# Editing a minibinder against a head decoration protein

The target is a head decoration protein from Coriobacteriia.

Target sequence: MAFNKTEKYGSSENVLESEVGLVVKTRQATQEIADSGTKVLKAGTLFKDDTYAKQSDTVSKHPNTEGWFEIVDGEFVKSADKDPVPGKDYYKQTKAAAPVGVVLEDYDMKDYGAYPVAVVVQGRVKASKVSAEAAKAKDTLAKQGLYLV

Starting minibinder: GDDDLYEALERIIRAAEEGSPSEVIEEFERFFESVESSNLSEETKKELRKFLRRFKILFRYNHDDDLPEIVKNYLNPIRNILKRSSQ

Folding the sequences together gives this model.
Amino acid sequence: MAFNKTEKYGSSENVLESEVGLVVKTRQATQEIADSGTKVLKAGTLFKDDTYAKQSDTVSKHPNTEGWFEIVDGEFVKSADKDPVPGKDYYKQTKAAAPVGVVLEDYDMKDYGAYPVAVVVQGRVKASKVSAEAAKAKDTLAKQGLYLV
Amino acid sequence: GDDDLYEALERIIRAAEEGSPSEVIEEFERFFESVESSNLSEETKKELRKFLRRFKILFRYNHDDDLPEIVKNYLNPIRNILKRSSQ
């Protein structure tokens, strides 16, 4: 392969302490978890899967359905409805309680609503390079083999 | 000259459906050899090189068995970059 000089993608800083025992999984990150100004999802960000809580017989308690989701062709999409439509199912997007891990690299998402990202699930990462949220999850991450060091 | 690059992407898809993880890596590497020999701008080549590096990292350390889905996720951004470069 004629690959030119390696340029580290979006990572001026490496979150990995070691590559020994490293396990990485792919996730689809949506742009809302990136920085709202730069649209960069920073390495070391705590990653949690999205979950959807049905608002079954209760219409939205917000002035409109801002932030609510509906199912279109089997996929959860943000609803365009300004007010709840009677008989229509809406879902509130939440994060799973258990984290997946921490994001491996910076990802520039300015041109993408969703992007495939690498999430470190097991291994040793530098505590100084993770987000404050990830640092708070230290004990939970350690139970799955992801050590902040 | 983008037709050759799209044929190379099709080979990656077939490798993911029929082959082993090592065959998928080989087809990605062949795709990027074609990128380097193409008349794409250096800016476009630089952007595409990021996907090869990311893919190698994921493949080396990824323990998921859903190879066709992983490949599909990486092909979509690559196709978008190629489409932009042809406009």
């Amino acid at each position: 392969m004629a690959f030119n000089k390696t340029e580290k993608y979006g990572s001026s800083e490496n979150v990995l302490e070691s590559e020994v025992g490293l396990v990485v999984k792919t996730r689809q990150a949506t742009q809302e978890i990136a920085d709202s100004g730069t649209k960069v999802l920073k390495a070391g960000t705590l990653f949690k899967d999205d979950t959807y809580a049905k608002q079954s017989d209760t219409v939205s308690k917000h002035p409109n359905t801002e932030g609510w989701f509906e199912i279109v062709d089997g996929e959860f999409v943000k609803s365009a409805d300004k007010d709840p439509v009677p008989g229509k199912d809406y879902y509130k997007q939440t994060k799973a309680a258990a984290p997946v891990g921490v994001v491996l690299e910076d990802y520039d998402m300015k041109d993408y609503g969703a992007y495939p990202v690498a999430v470190v699930v097991q291994g040793r990462v530098k505590a100084s390079k993770v987000s404050a949220e990830a640092a708070k999850a230290k004990d939970t991450l350690a139970k799955q083999g992801l050590y902040l060091v | 000259g983008d037709d050759d690059l799209y044929e190379a992407l099709e080979r990656i898809i077939r490798a993911a459906e029929e082959g082993s993880p090592s065959e998928v890596i080989e087809e990605f590497e062949r795709f990027f050899e074609s990128v380097e020999s193409s008349n794409l701008s250096e800016e476009t080549k630089k952007e595409l090189r990021k996907f090869l590096r990311r893919f190698k990292i994921l493949f080396r350390y990824n323990h998921d068995d859903d190879l066709p889905e992983i490949v599909k996720n990486y092909l979509n951004p690559i196709r978008n970059i190629l489409k932009r470069s042809s406009q």

All structures and binding outcomes here are predictions from a modeled interface, not measurements.

1. What does E29Q do in the binder's second helix? It is predicted to impair binding, so the starting design stays. Glu29 has no lasting contact with the target, and the glutamine variant cannot be placed reliably, which leaves the cost of removing this charge unexplained.

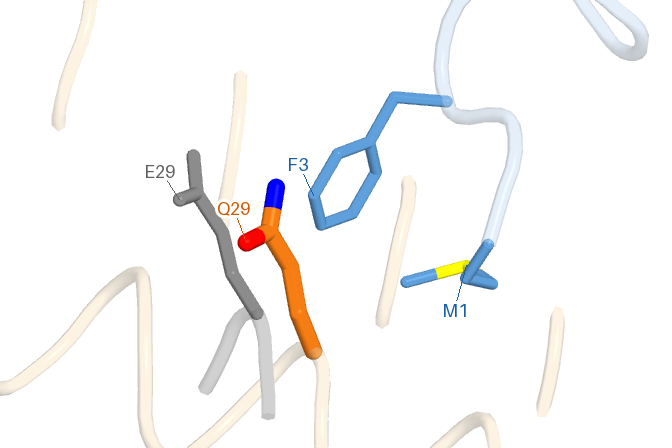
E29Q with target Met1 and Phe3, showing the old side chain in gray, the new one in orange and target residues in blue. Each close-up shows one of several predicted models, with close polar atoms joined by dashes; the text counts only contacts that most of the models share.

2. How does N73M fare in helix 4? Predicted affinity increases, and the edit is carried forward. Binder Asn73 rests against target Pro116, whereas the methionine reaches target Gln28. A longer, less polar side chain may cover this surface better and shed its surrounding water more easily.

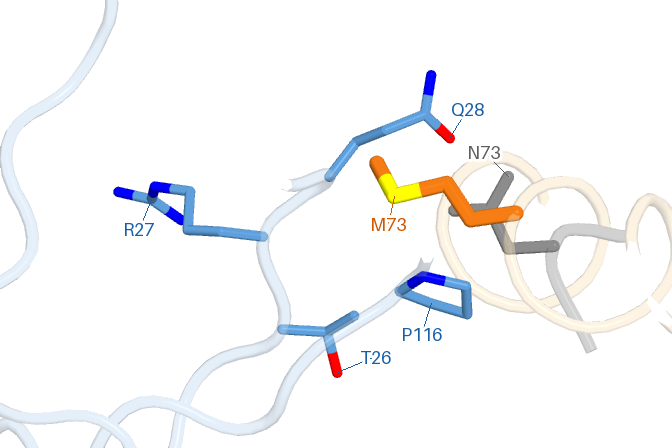
N73M with target Thr26, Arg27, Gln28 and Pro116.

3. What happens with Y6F in helix 1 and D65E in helix 4? The pair underperforms the best design so far in silico and is dropped. Binder position 6 makes no steady contact either way. Where Asp65 grazes target Lys25 and Thr26, the longer Glu65 leans on Lys25, hydrogen-bonds to the Thr26 backbone and forms a salt bridge with target Arg27. These gains do not explain the result, and neither edit can be blamed alone.

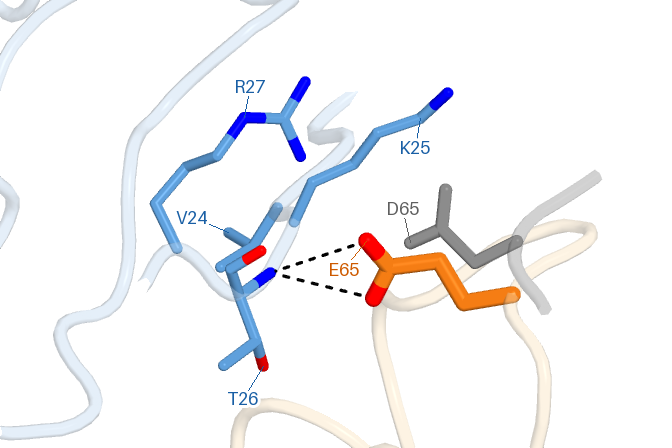
D65E with target Val24, Lys25, Thr26 and Arg27.

4. Does E36P in helix 2 make a difference? Predicted affinity is essentially unchanged, and the edit is not kept. Neither glutamate nor proline engages the target consistently here. Binder Ile57 loses its contact with target Phe3, suggesting that this contact can go at little cost.

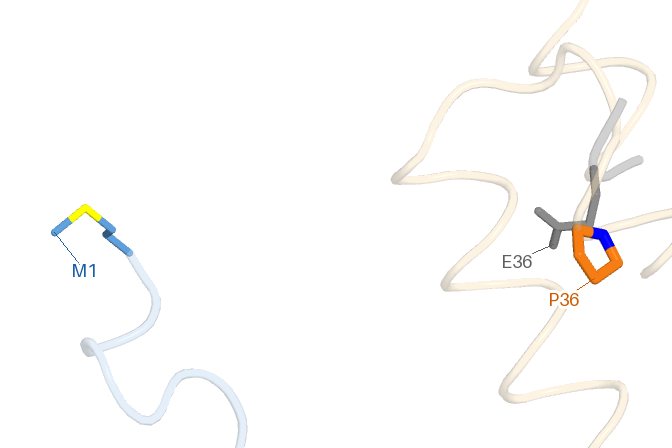
E36P with target Met1.

5. What about R49G and K56Y, both in helix 3? The variant ranks about level with the best design so far, which stays. Two previously unengaged binder positions now meet the target: Gly49 skims Tyr9, and Tyr56 lies against Phe3 and Thr6. The binder also shifts, gaining helix 2 contacts with target Lys5 and Tyr9 while its Phe51 leaves target Tyr115. Gains and losses may cancel.

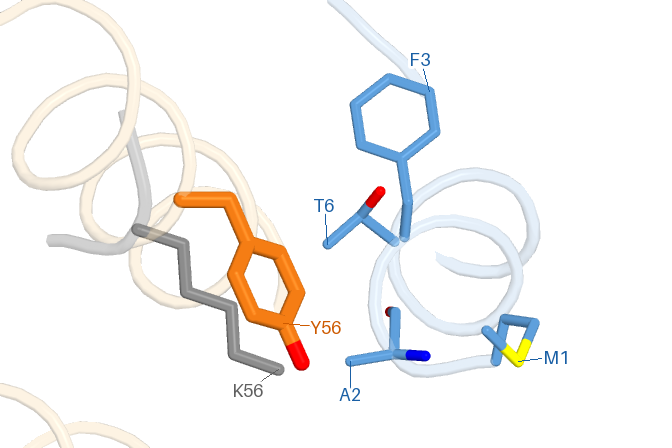
K56Y with target Met1, Ala2, Phe3 and Thr6.

6. How does the complex respond to E47Q in helix 3? The edit is predicted to destabilize it and is discarded. Binder Glu47 hydrogen-bonds to target Tyr112, but Gln47 only brushes target Asp111. The two side chains are similar in size, so the likely difference is that a charged carboxylate accepts a tyrosine's hydrogen bond better than an amide does.

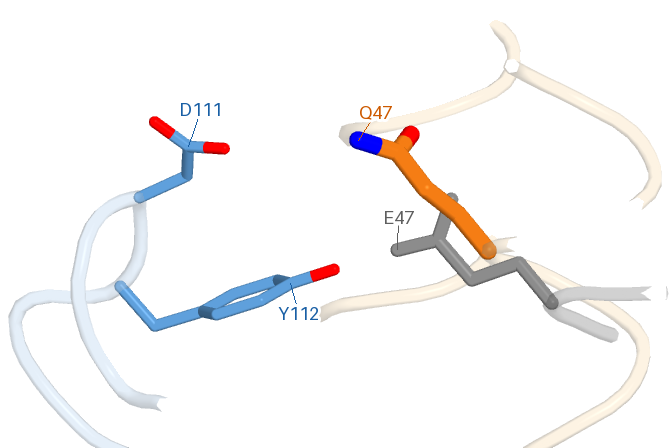
E47Q with target Asp111 and Tyr112.

7. What comes of pairing K56W in helix 3 with H63D in the following loop? The variant ranks lower, and neither edit is retained. The binder repositions, with Trp56 against target Phe3. Binder His63 had nestled against target Val23, while Asp63 makes only glancing contact along that stretch. Looser loop packing could outweigh the new aromatic contact, though the two effects cannot be separated.

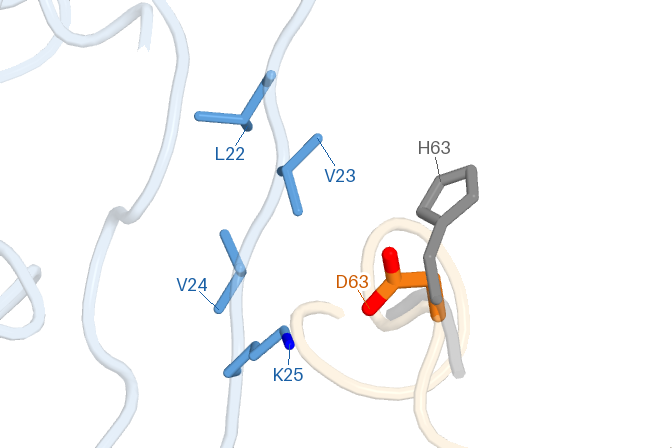
H63D with target Leu22, Val23, Val24 and Lys25.

8. Where does I57P in helix 3 leave the design? Predicted affinity decreases sharply, so isoleucine stays. Binder Ile57 touches target Phe3, but the proline variant yields no trustworthy model of the complex, making any explanation tentative. Proline lacks the backbone hydrogen that a helix uses for bonding, and it may distort a helix that carries much of the interface.

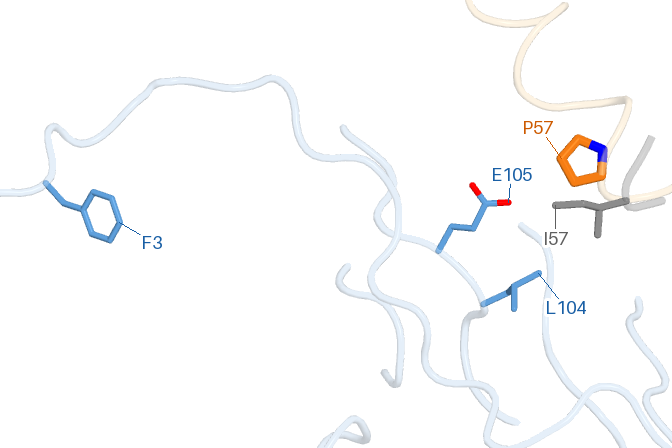
I57P with target Phe3, Leu104 and Glu105.

9. What is the effect of L58K, one position along? It is predicted to impair binding and is set aside. Binder Leu58 has only a light contact with target Thr26, whereas lysine hydrogen-bonds to it and also meets target Lys25. However, the backbone hydrogen bond between binder Tyr61 and target Val24 disappears. That loss, or a positive charge placed beside Lys25, may outweigh the gains.

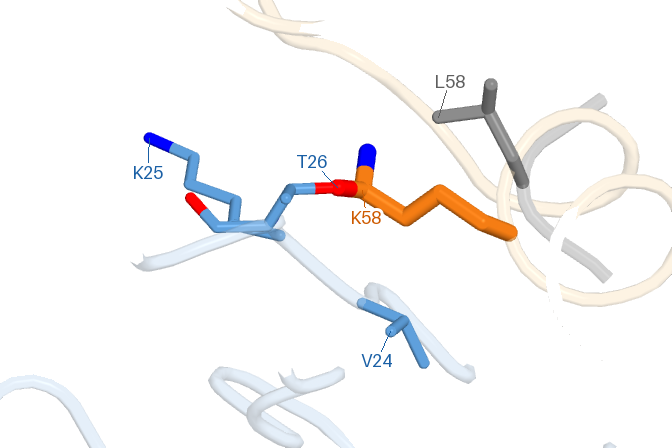
L58K with target Val24, Lys25 and Thr26.

10. Back at position 47, how does E47M compare? It underperforms in silico, and glutamate remains. Binder Met47 sits against target Tyr112 but can hydrogen-bond to it only through the backbone. Other contacts rearrange, with binder Pro77 leaving that tyrosine and binder Tyr61 losing its backbone bond to target Val24. Taken with E47Q, this suggests that the carboxylate itself matters.

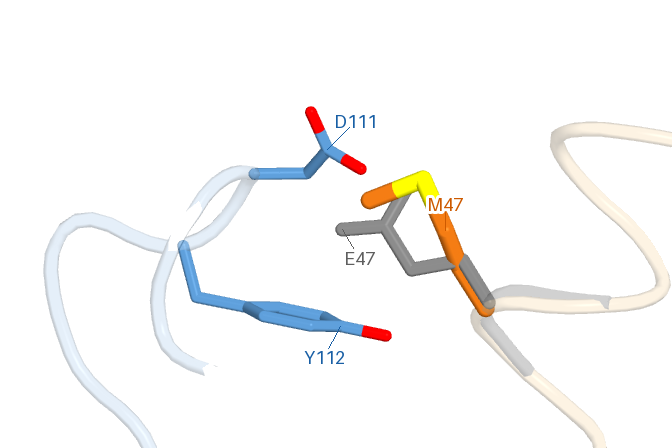
E47M with target Asp111 and Tyr112, the old binder overlaid on the new pose.

11. What do R53H in helix 3 and H63Y in the loop do together? They are predicted to destabilize the complex, and both are dropped. Binder Arg53 contacts target Phe3 and forms a salt bridge with target Glu105, which the shorter, mostly neutral histidine hardly reaches. Binder Tyr63 trades packing against target Val23 for a faint touch on Val24. The lost charge pair is a plausible cause, but is not tested alone.

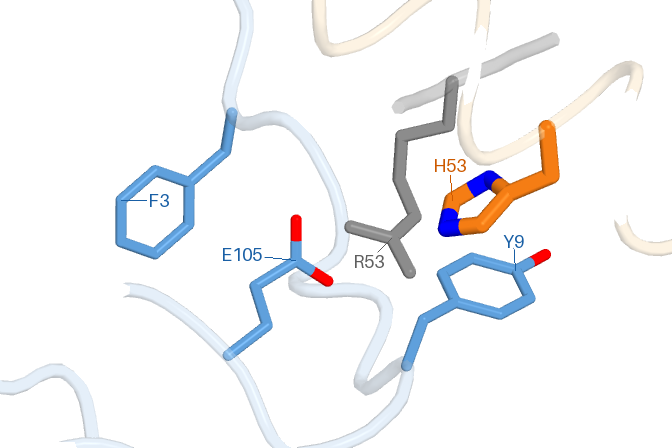
R53H with target Phe3, Tyr9 and Glu105.

12. Does removing a hydroxyl with Y74F in helix 4 matter? The edit is predicted to improve binding and joins the best design so far. Both rings rest on target Pro116, but neighboring contacts grow: binder Arg54 settles against target Tyr115, binder Leu58 meets target Ala118, and binder Asp65 pairs with target Arg27. A fully nonpolar ring may let this patch fit more closely.

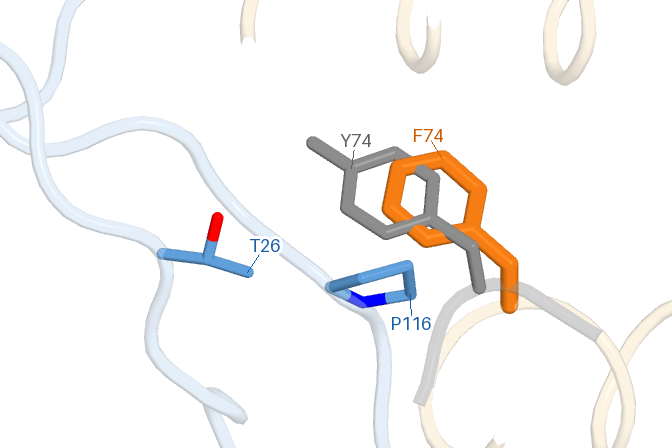
Y74F with target Thr26 and Pro116.

13. How do F51M and R54H play out in helix 3? Together they outperform the best design so far in silico, and both are kept. Binder Met51 preserves the contacts with target Tyr112 and Tyr115. Binder His54 gives up arginine's bonds to target Glu105 and the Asp106 backbone, yet still touches target Tyr107 and hydrogen-bonds to Tyr115. The binder shifts, bringing its Glu47 against target Lys110 and Tyr112. A flexible chain and a compact ring may suit this tyrosine cluster, though the credit belongs to the pair.

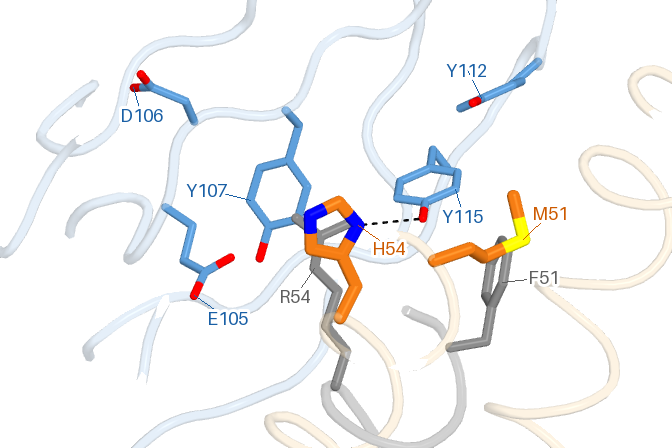
R54H and F51M with target Glu105, Asp106, Tyr107, Tyr112 and Tyr115.

14. What follows from K50E in helix 3 and R79T in helix 4? Predicted affinity holds roughly steady, and the edits are not adopted. Neither position keeps contact with the target before or after, which may be why losing two positive charges matters so little. Binder Asn80 loses its hydrogen bond to the backbone of target Asp111 without an evident penalty.

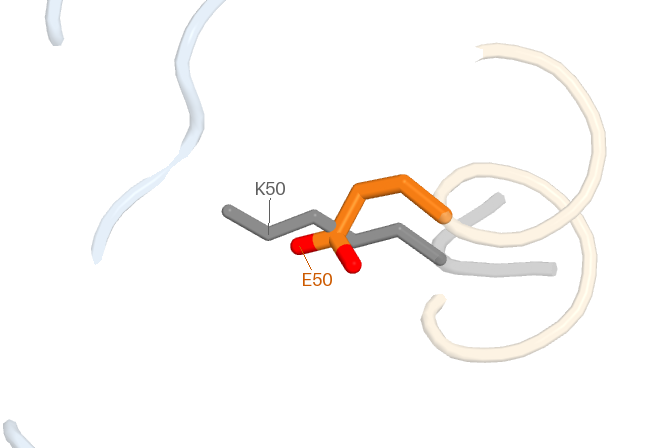
K50E, with no target residue near enough to draw.

15. How does the design take I57Y in helix 3 with N62I in the loop? It ranks lower, so both edits are left behind. Binder Tyr57 extends isoleucine's contact with target Glu105, adding a hydrogen bond and reaching target Tyr9 and Leu104. Binder Ile62 bonds to target Lys5 through its backbone but forfeits asparagine's hydrogen bond to target Thr26. Binder His54 also swaps its bond to target Tyr115 for one to the Pro116 backbone. The original bonds may be worth more than their replacements.

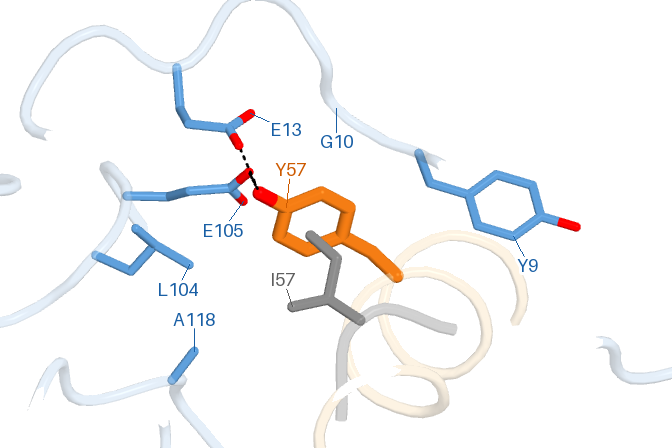
I57Y with target Tyr9, Gly10, Glu13, Leu104, Glu105 and Ala118.

16. What does I70M change in helix 4? It is predicted to impair binding severely and is rejected. Both side chains touch target Thr26, so the visible losses lie elsewhere. Binder Met51 leaves target Tyr112, binder Met73 leaves target Pro116, and binder His54 loses its hydrogen bond to target Tyr115. Branched isoleucine may brace the helices in a way that flexible methionine cannot.

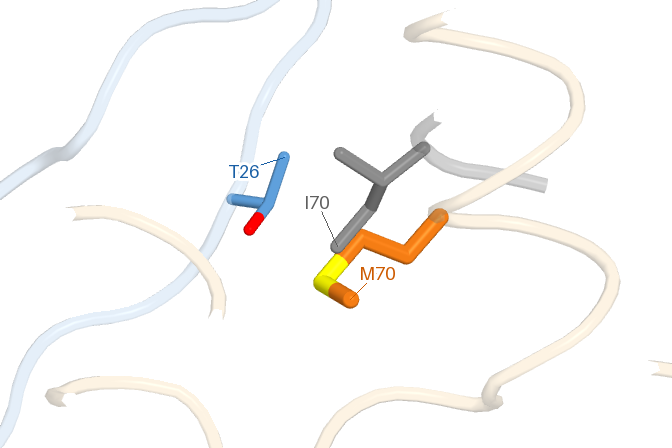
I70M with target Thr26.

The best design overall carries F51M, R54H, N73M and Y74F. It ranks far higher than the start in silico, and its interface is predicted with confidence.

Final minibinder: GDDDLYEALERIIRAAEEGSPSEVIEEFERFFESVESSNLSEETKKELRKMLRHFKILFRYNHDDDLPEIVKMFLNPIRNILKRSSQ

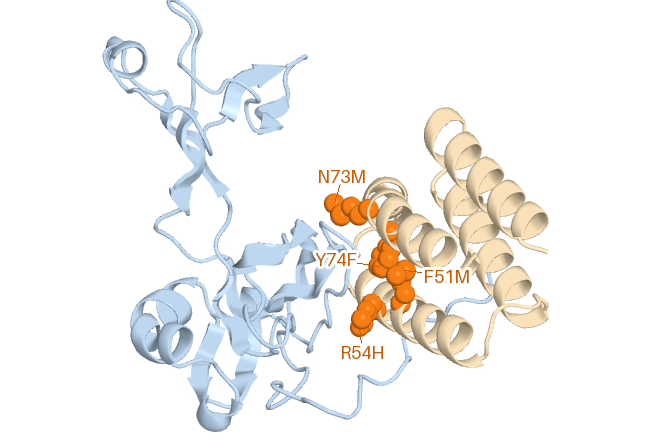
The final complex, with the target in pale blue, the binder in pale orange and side chains that differ from the start as orange spheres.

The predictions favor a binder whose third and fourth helices cover target Tyr107, Tyr112, Tyr115 and Pro116, along with the strand around Thr26. Nonpolar binder side chains do much of this work: Met51, Leu58, branched Ile70, Met73, Phe74, Pro77 and Ile81. Binder His54, favored in combination with Met51, adds a ring that can both pack and hydrogen-bond.

Around that core, the modeled interface favors matched polar partners. The best supported is a carboxylate at binder position 47 for target Tyr112. Binder Asn62 also bonds to target Thr26, while binder Arg53, Arg60 and Arg84 pair with target Glu105, Glu19 and Asp111, respectively.

The predictions argue against proline at binder position 57, lysine at 58, methionine at 70 and neutral replacements for Glu47. They also tend to disfavor extra contacts that come at the expense of the hydrogen bonds to target Val24 or Tyr115.